The target is a Verrucomicrobiaceae protein annotated as containing a co-chaperone DjlA N-terminal domain. Its binding site is a mostly helical surface where acidic side chains surround a strip of hydrophobic ones.

Target sequence: MTDHLASALLAAVSYIERRDVSEEIADEDVRVLEEIFHHLHLCSEAERECIRECARIVATQVTDARHRQSLSAVIENLDP

The starting design is a helical minibinder of 88 residues: SKEDIARRLRKLRDKYVEQVEEERARRLVREKFEEYVRVVEEGEKGAAKRAIADFLRLVDAVRPYVPAYRRMALPLLKKRLARIMADV

Computed backbone of the complex, before any changes:
């Protein structure tokens, strides 16, 4: 069963990580990603595992290699 | 210009150093990055490109010392470094 909250989060995170923007916007993107992952690391292990599993499922569905790599990076950053 | 490149690298250095939480490691990383920035300021174009490549290698070496919640930001900072190298 797909967790739509995790899927929405992953879509946003991967989009920010993959986009090509000016240095000024990239500075803000760095802060946004840090804030997001700060909260994710305060979650329970069950919550992080839910997000990791959703990321693995989405990775089988996307065709773009950069997108897939971004999802792998999320999984790594949530590993215990 | 060399001055513009060095200014951009110092800004990027500060962003990378900010990601390292342990004080001793942070100091060592800052000193090492500044060493490469000085080469860019003072060296020929070839030496500057090699110094930026060394800067990139140091970024990769620093990753294990960056807290997990900050590591997603590192690829964004590496993309900025690649842009700077292209302008050398």
């Amino acid at each position: 069963m797909t967790d739509h909250l995790a899927s929405a989060l992953l879509a946003a995170v991967s989009y920010i990580e993959r986009r090509d923007v000016s240095e000024e916007i990239a500075d803000e993107d760095v802060r946004v990603l840090e804030e997001i992952f700060h909260h994710l690391h305060l979650c329970s292990e069950a919550e992080r595992e839910c997000i990791r599993e959703c990321a693995r499922i989405v990775a089988t569905q996307v065709t773009d290699a950069r997108h897939r790599q971004s999802l792998s990076a999320v999984i790594e950053n949530l590993d215990p | 210009s060399k001055e513009d490149i060095a200014r951009r690298l110092r800004k990027l250095r500060d962003k990378y150093v900010e990601q390292v939480e342990e004080e001793r490691a942070r100091r060592l990383v800052r000193e090492k990055f500044e060493e490469y920035v000085r080469v860019v300021e003072e060296g020929e174009k070839g030496a500057a490109k090699r110094a930026i490549a060394d800067f990139l290698r140091l970024v990769d070496a620093v990753r294990p010392y960056v807290p997990a919640y900050r590591r997603m930001a590192l690829p964004l900072l590496k993309k900025r470094l690649a842009r700077i190298m292209a302008d050398v």

Every structure and every effect on binding described here is a computational prediction, not a measurement. At the start, binder helix 4 lies along target V30, L33 and F37, while helix 1 reaches toward target E23, D27 and E34. Each trial makes one mutation in the current lead, initially the starting design, and is judged against that lead.

The first trial, R63N in binder helix 3, is predicted to be neutral. The arginine forms a salt bridge with target E76, whereas the shorter, uncharged asparagine finds no stable partner. Elsewhere, the backbone of binder A68 gains a hydrogen bond to target N77, and binder M72 loses its contact with target E17. The bridge appears dispensable or easily offset, and the lead stays unchanged.

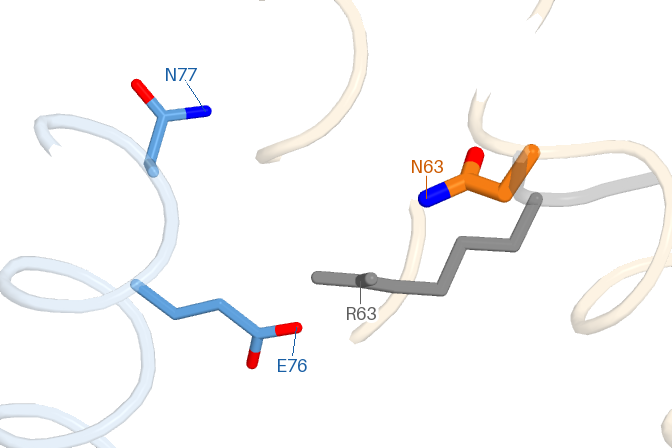
R63N near target E76 and N77, with the old side chain in gray, the new one in orange and target residues in blue. Dashes in these pictures mark polar contacts in a single prediction; some don't hold up in repeat predictions, and the text doesn't count them.

R80F, in helix 4, is predicted to be deleterious. The arginine rests against target A26 and pairs with target D27, a charge interaction that phenylalanine cannot make. Losing it is a plausible cause, but the mutant yields no reliable binding pose, so its contacts cannot confirm this. R80 is kept.

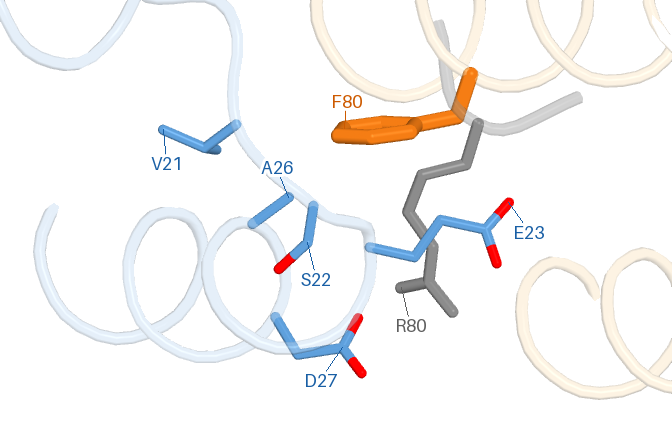
R80F with target V21, S22, E23, A26 and D27.

For Q19R, in helix 1, the prediction is strongly beneficial. The glutamine's hydrogen bond to target E34 becomes a salt bridge, probably because arginine offers both a longer reach and a positive charge to the carboxylate. The surroundings also adjust. Binder K15 pairs with target D27, binder R63 hydrogen-bonds to target N77, and binder A73 meets target L33. Meanwhile, binder R8 and K11 give up their bridges to target E23 and D27, and binder R80 leaves target A26. The Q19R design becomes the current lead.

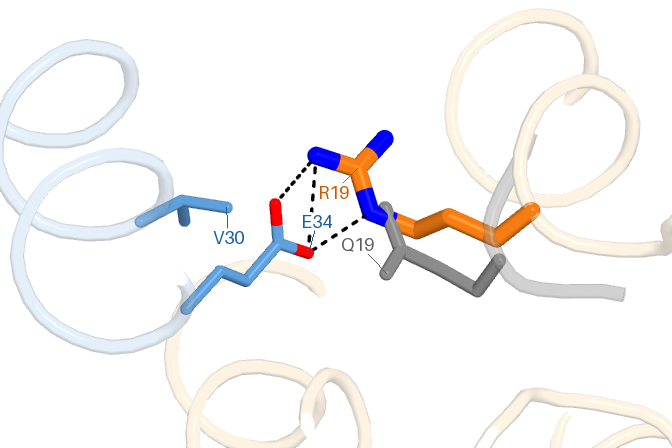
Q19R with target V30 and E34.

Trimming a helix 4 side chain with R71A is predicted to be neutral. Arginine and alanine alike only graze target N77, so there is little direct interaction to lose. Being close to an acidic surface does not by itself make an arginine useful. The mutation is not carried forward.

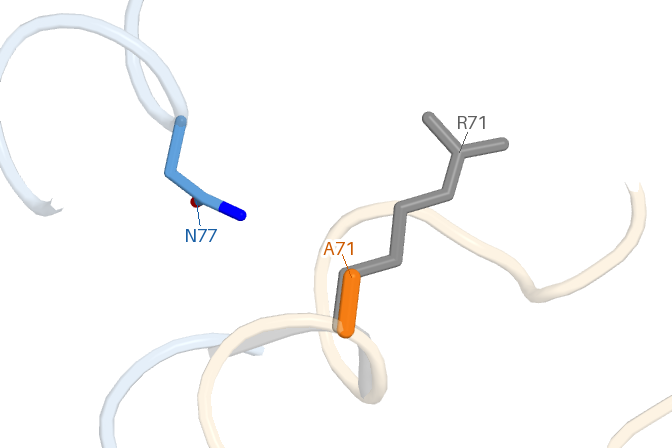
R71A beside target N77.

R19L is predicted to be strongly deleterious. The binder's salt bridge to target E34 disappears, and leucine hardly reaches that residue. Helix 4 gains some packing, through M72 on target L33 and P75 on target E17, but loses some at A73 and L77. The result suggests that a hydrophobic side chain is a poor substitute for a charged partner at this position.

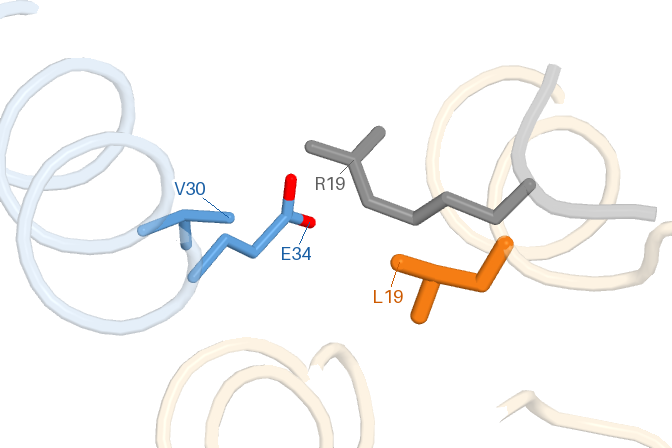
R19L with target V30 and E34.

A68L, in helix 4, has a deleterious predicted effect. Alanine only brushes target H41 and N77, while leucine packs against H41. Binder A73 also trades its contact with target L33 for one with E34. These changes do not clearly explain the outcome, but they show that an added contact need not improve a design.

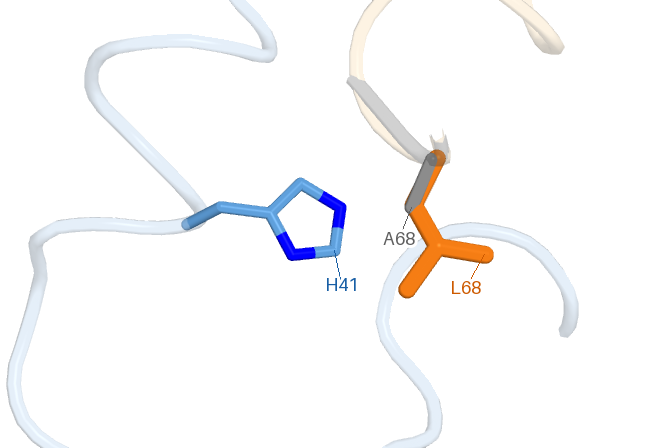
A68L beside target H41.

With R70Q, the predicted effect is strongly deleterious. In the current lead, this helix 4 arginine both lies against target E34 and forms a salt bridge with it. Glutamine preserves the packing but lacks the charge, and binder R63 also loses its hydrogen bond to target N77. Target E34 seems to favor positive partners from both helix 1 and helix 4.

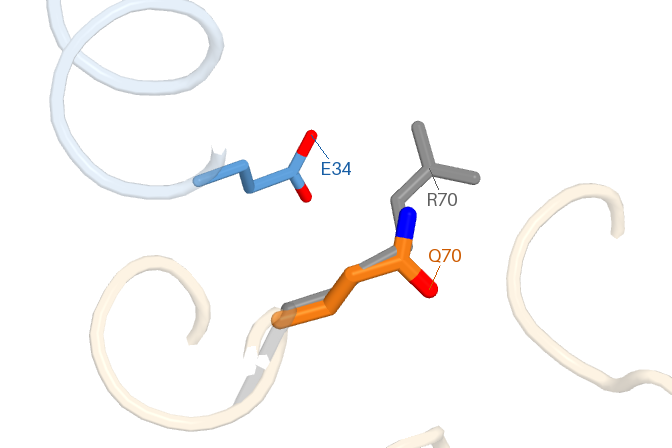
R70Q beside target E34.

Y69M is predicted to be deleterious. The helix 4 tyrosine spans target F37, H38 and H41, whereas methionine keeps the histidine contacts and misses F37. A flat, rigid ring may suit this aromatic patch better than a flexible chain does, even a hydrophobic one.

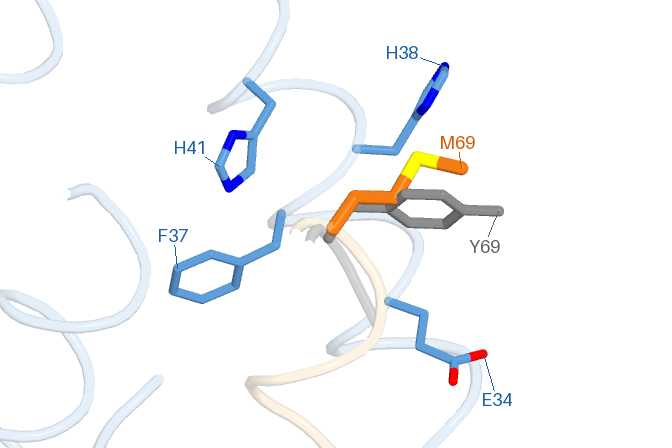
Y69M with target E34, F37, H38 and H41.

At the same position, Y69R is predicted to be strongly deleterious. Like methionine, arginine contacts target H38 and H41 but not F37, so the contacts alone do not explain the larger penalty. One possibility is the cost of partly shielding a charge from water without giving it an acidic partner. The lead retains Y69.

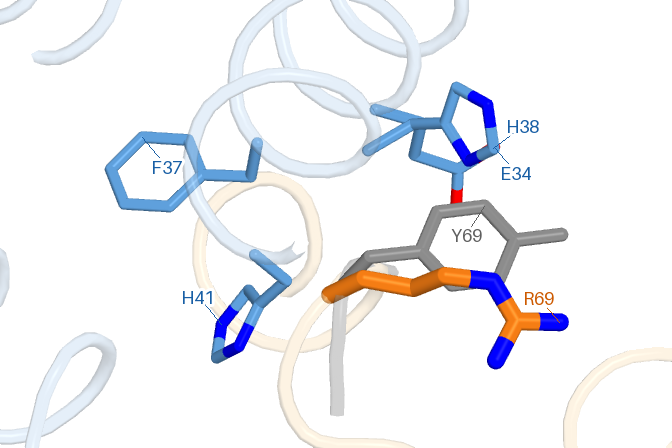
Y69R with target E34, F37, H38 and H41.

K15Y, in helix 1, comes out neutral in the prediction. The lysine's salt bridge with target D27 is replaced by a hydrogen bond and packing from tyrosine. Binder R8 and K11 regain their bridges to target E23 and D27, while binder M72 and L76 lose contact with target E17. These exchanges may roughly cancel, and the lead keeps K15.

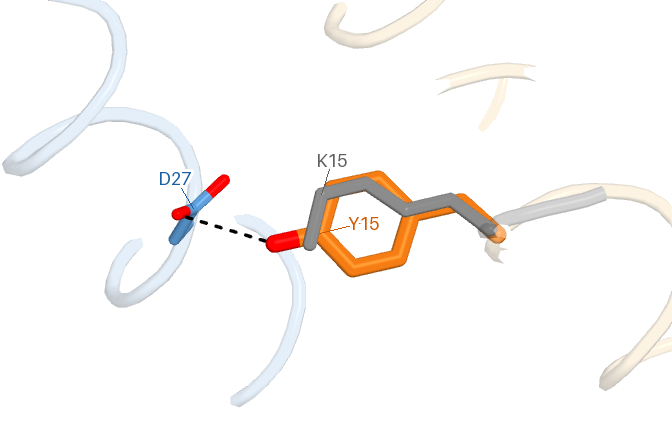
K15Y beside target D27.

A68F is predicted to be deleterious. Where alanine makes only glancing contact, phenylalanine packs against target H41, D79 and P80, yet binder A73 and L77 lose their contacts with target L33 and V30, respectively. As both leucine and phenylalanine fare worse here, bulk at this end of helix 4 may disturb how the rest of it sits.

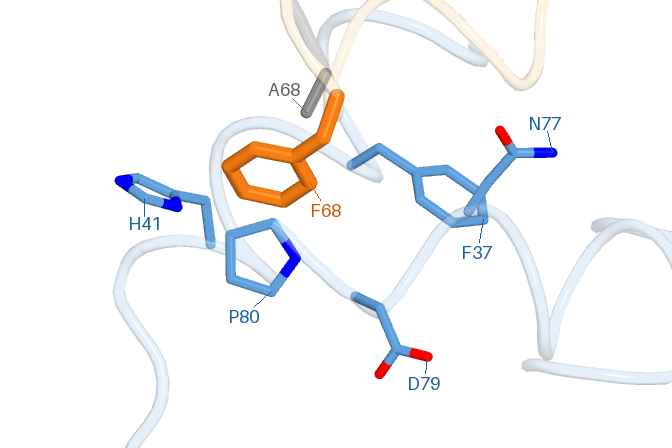
A68F with target F37, H41, N77, D79 and P80.

Removing the side chain with R19G is predicted to be strongly deleterious. Glycine cannot replace the bridge to target E34 and makes no lasting contact with the target. It may also destabilize helix 1 by making the backbone more flexible. The bridges from binder R8 and K11 return as the one from K15 is lost, but they evidently do not compensate.

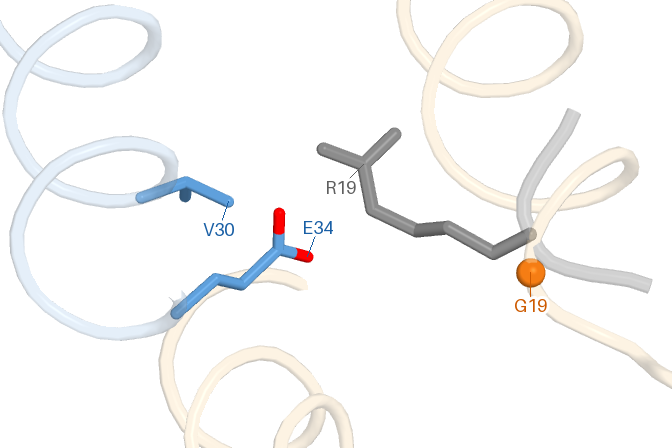
R19G with target V30 and E34.

R19F is predicted to be deleterious. Phenylalanine packs against target E34 in place of the arginine's salt bridge. That retained contact may explain why the penalty is smaller than with leucine or glycine. Of the residues tried at binder position 19, only arginine complements the glutamate's charge, and it remains in the lead.

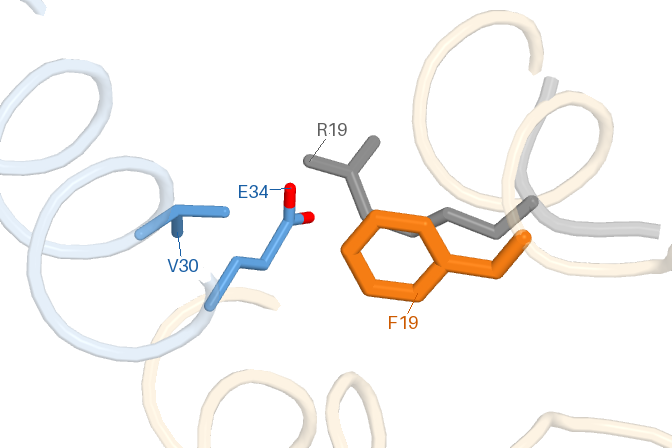
R19F with target V30 and E34.

For L76R, in helix 4, the prediction is strongly deleterious. Leucine nestles among target E17, D29, V30 and L33. Arginine forms a salt bridge with target D29, hydrogen-bonds to the backbone of I16 and packs against A26, D29 and V30, but it no longer touches E17 or L33. The new polar interactions probably cannot repay the cost of burying a charge and losing leucine's hydrophobic fit.

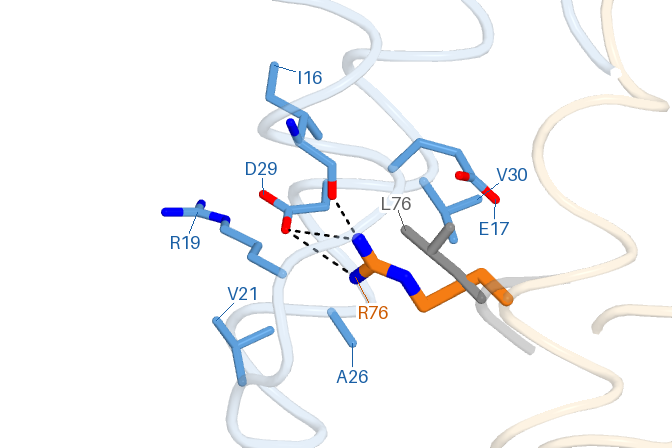
L76R with target I16, E17, R19, V21, A26, D29 and V30.

R70N is predicted to be strongly deleterious. The arginine's packing and salt bridge with target E34 are entrusted to a short, uncharged side chain, and the complex can no longer be modelled with confidence. No new contacts can be interpreted, but the outcome agrees with R70Q in suggesting that an amide cannot stand in for this arginine.

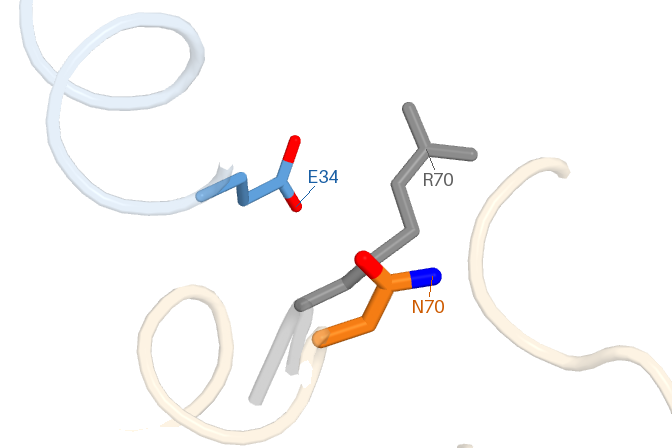
R70N beside target E34.

P75L, within helix 4, is predicted to be beneficial. Proline scarcely touches target E17, while leucine packs against it, plausibly along the nonpolar part of the glutamate side chain. Leucine also restores the backbone amide hydrogen that proline lacks, which may steady the helix. Binder Y69 loses contact with target F37, so that contact alone is unlikely to explain the preference for tyrosine. Binder A73 shifts from target L33 to E34, a change also seen in several poorer variants. P75L joins Q19R in the current lead.

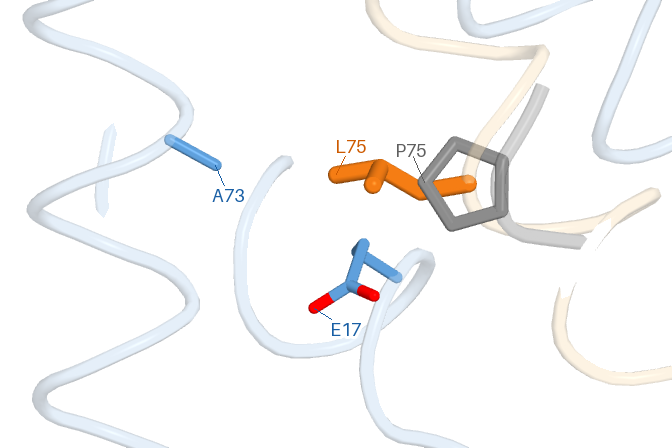
P75L with target E17 and A73.

A73M has a strongly deleterious predicted effect. The binder's alanine sits against target V30 and E34, yet the larger methionine makes only faint contact with either. Its helix 4 neighbors suffer too, as M72 loses target A73 and L77 loses target V30. The likely reading is that the helix lies too close to the target here to accommodate a long side chain. The alanine is kept.

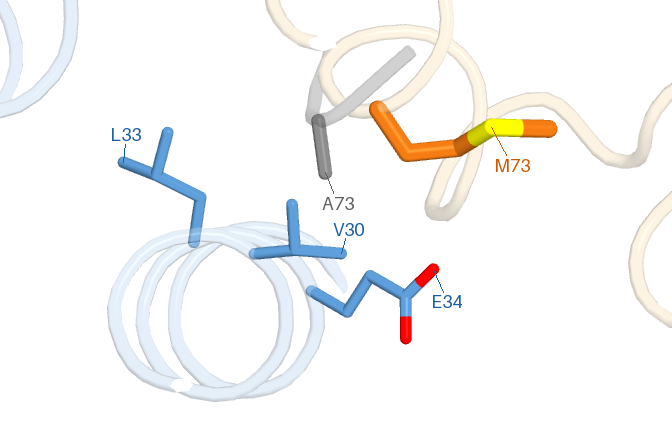
A73M with target V30, L33 and E34.

The best design overall carries Q19R+P75L. It has a confidently modelled interface and is predicted to bind far better than the starting design.

Final sequence: SKEDIARRLRKLRDKYVERVEEERARRLVREKFEEYVRVVEEGEKGAAKRAIADFLRLVDAVRPYVPAYRRMALLLLKKRLARIMADV

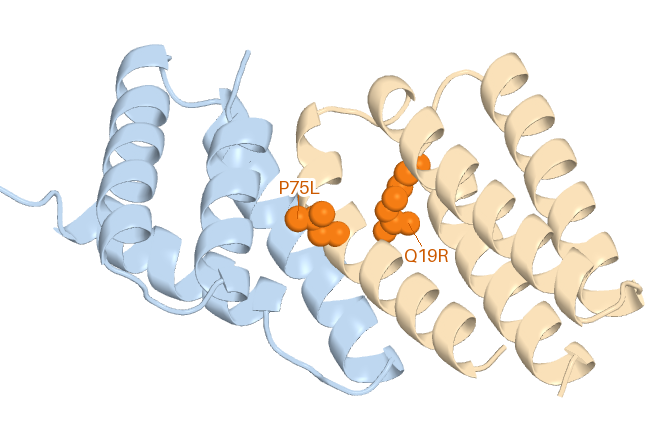
The final complex, with the target in pale blue, the binder in pale orange and the side chains that differ from the start as orange spheres.

Against this target, the predictions favor a closely seated hydrophobic helix bordered by well-placed positive charges. The clearest preference is for arginine at binder positions 19 and 70, both paired with target E34. Binder R80, which bridges to target D27, is also worth keeping. Along helix 4, the favored residues are an aromatic tyrosine at 69 against target H38 and H41, a small alanine at 73 against target V30 and E34, leucine at 75 against target E17, and leucine at 76 against target V30 and L33.

Binder M72 and L77 add hydrophobic packing in the final model, K79 hydrogen-bonds to the backbone of target E17, and R83 pairs with target D20, though none of these positions is tested by mutation. Binder positions 15, 63 and 71 each tolerate the one substitution tried.

The predictions argue against removing the charge at binder positions 19, 70 or 80, adding bulk at 68 or 73, and placing arginine in the packing positions 69 or 76. A new contact, even a salt bridge, seems to help only when the side chain suits its surroundings and leaves the rest of the interface well seated.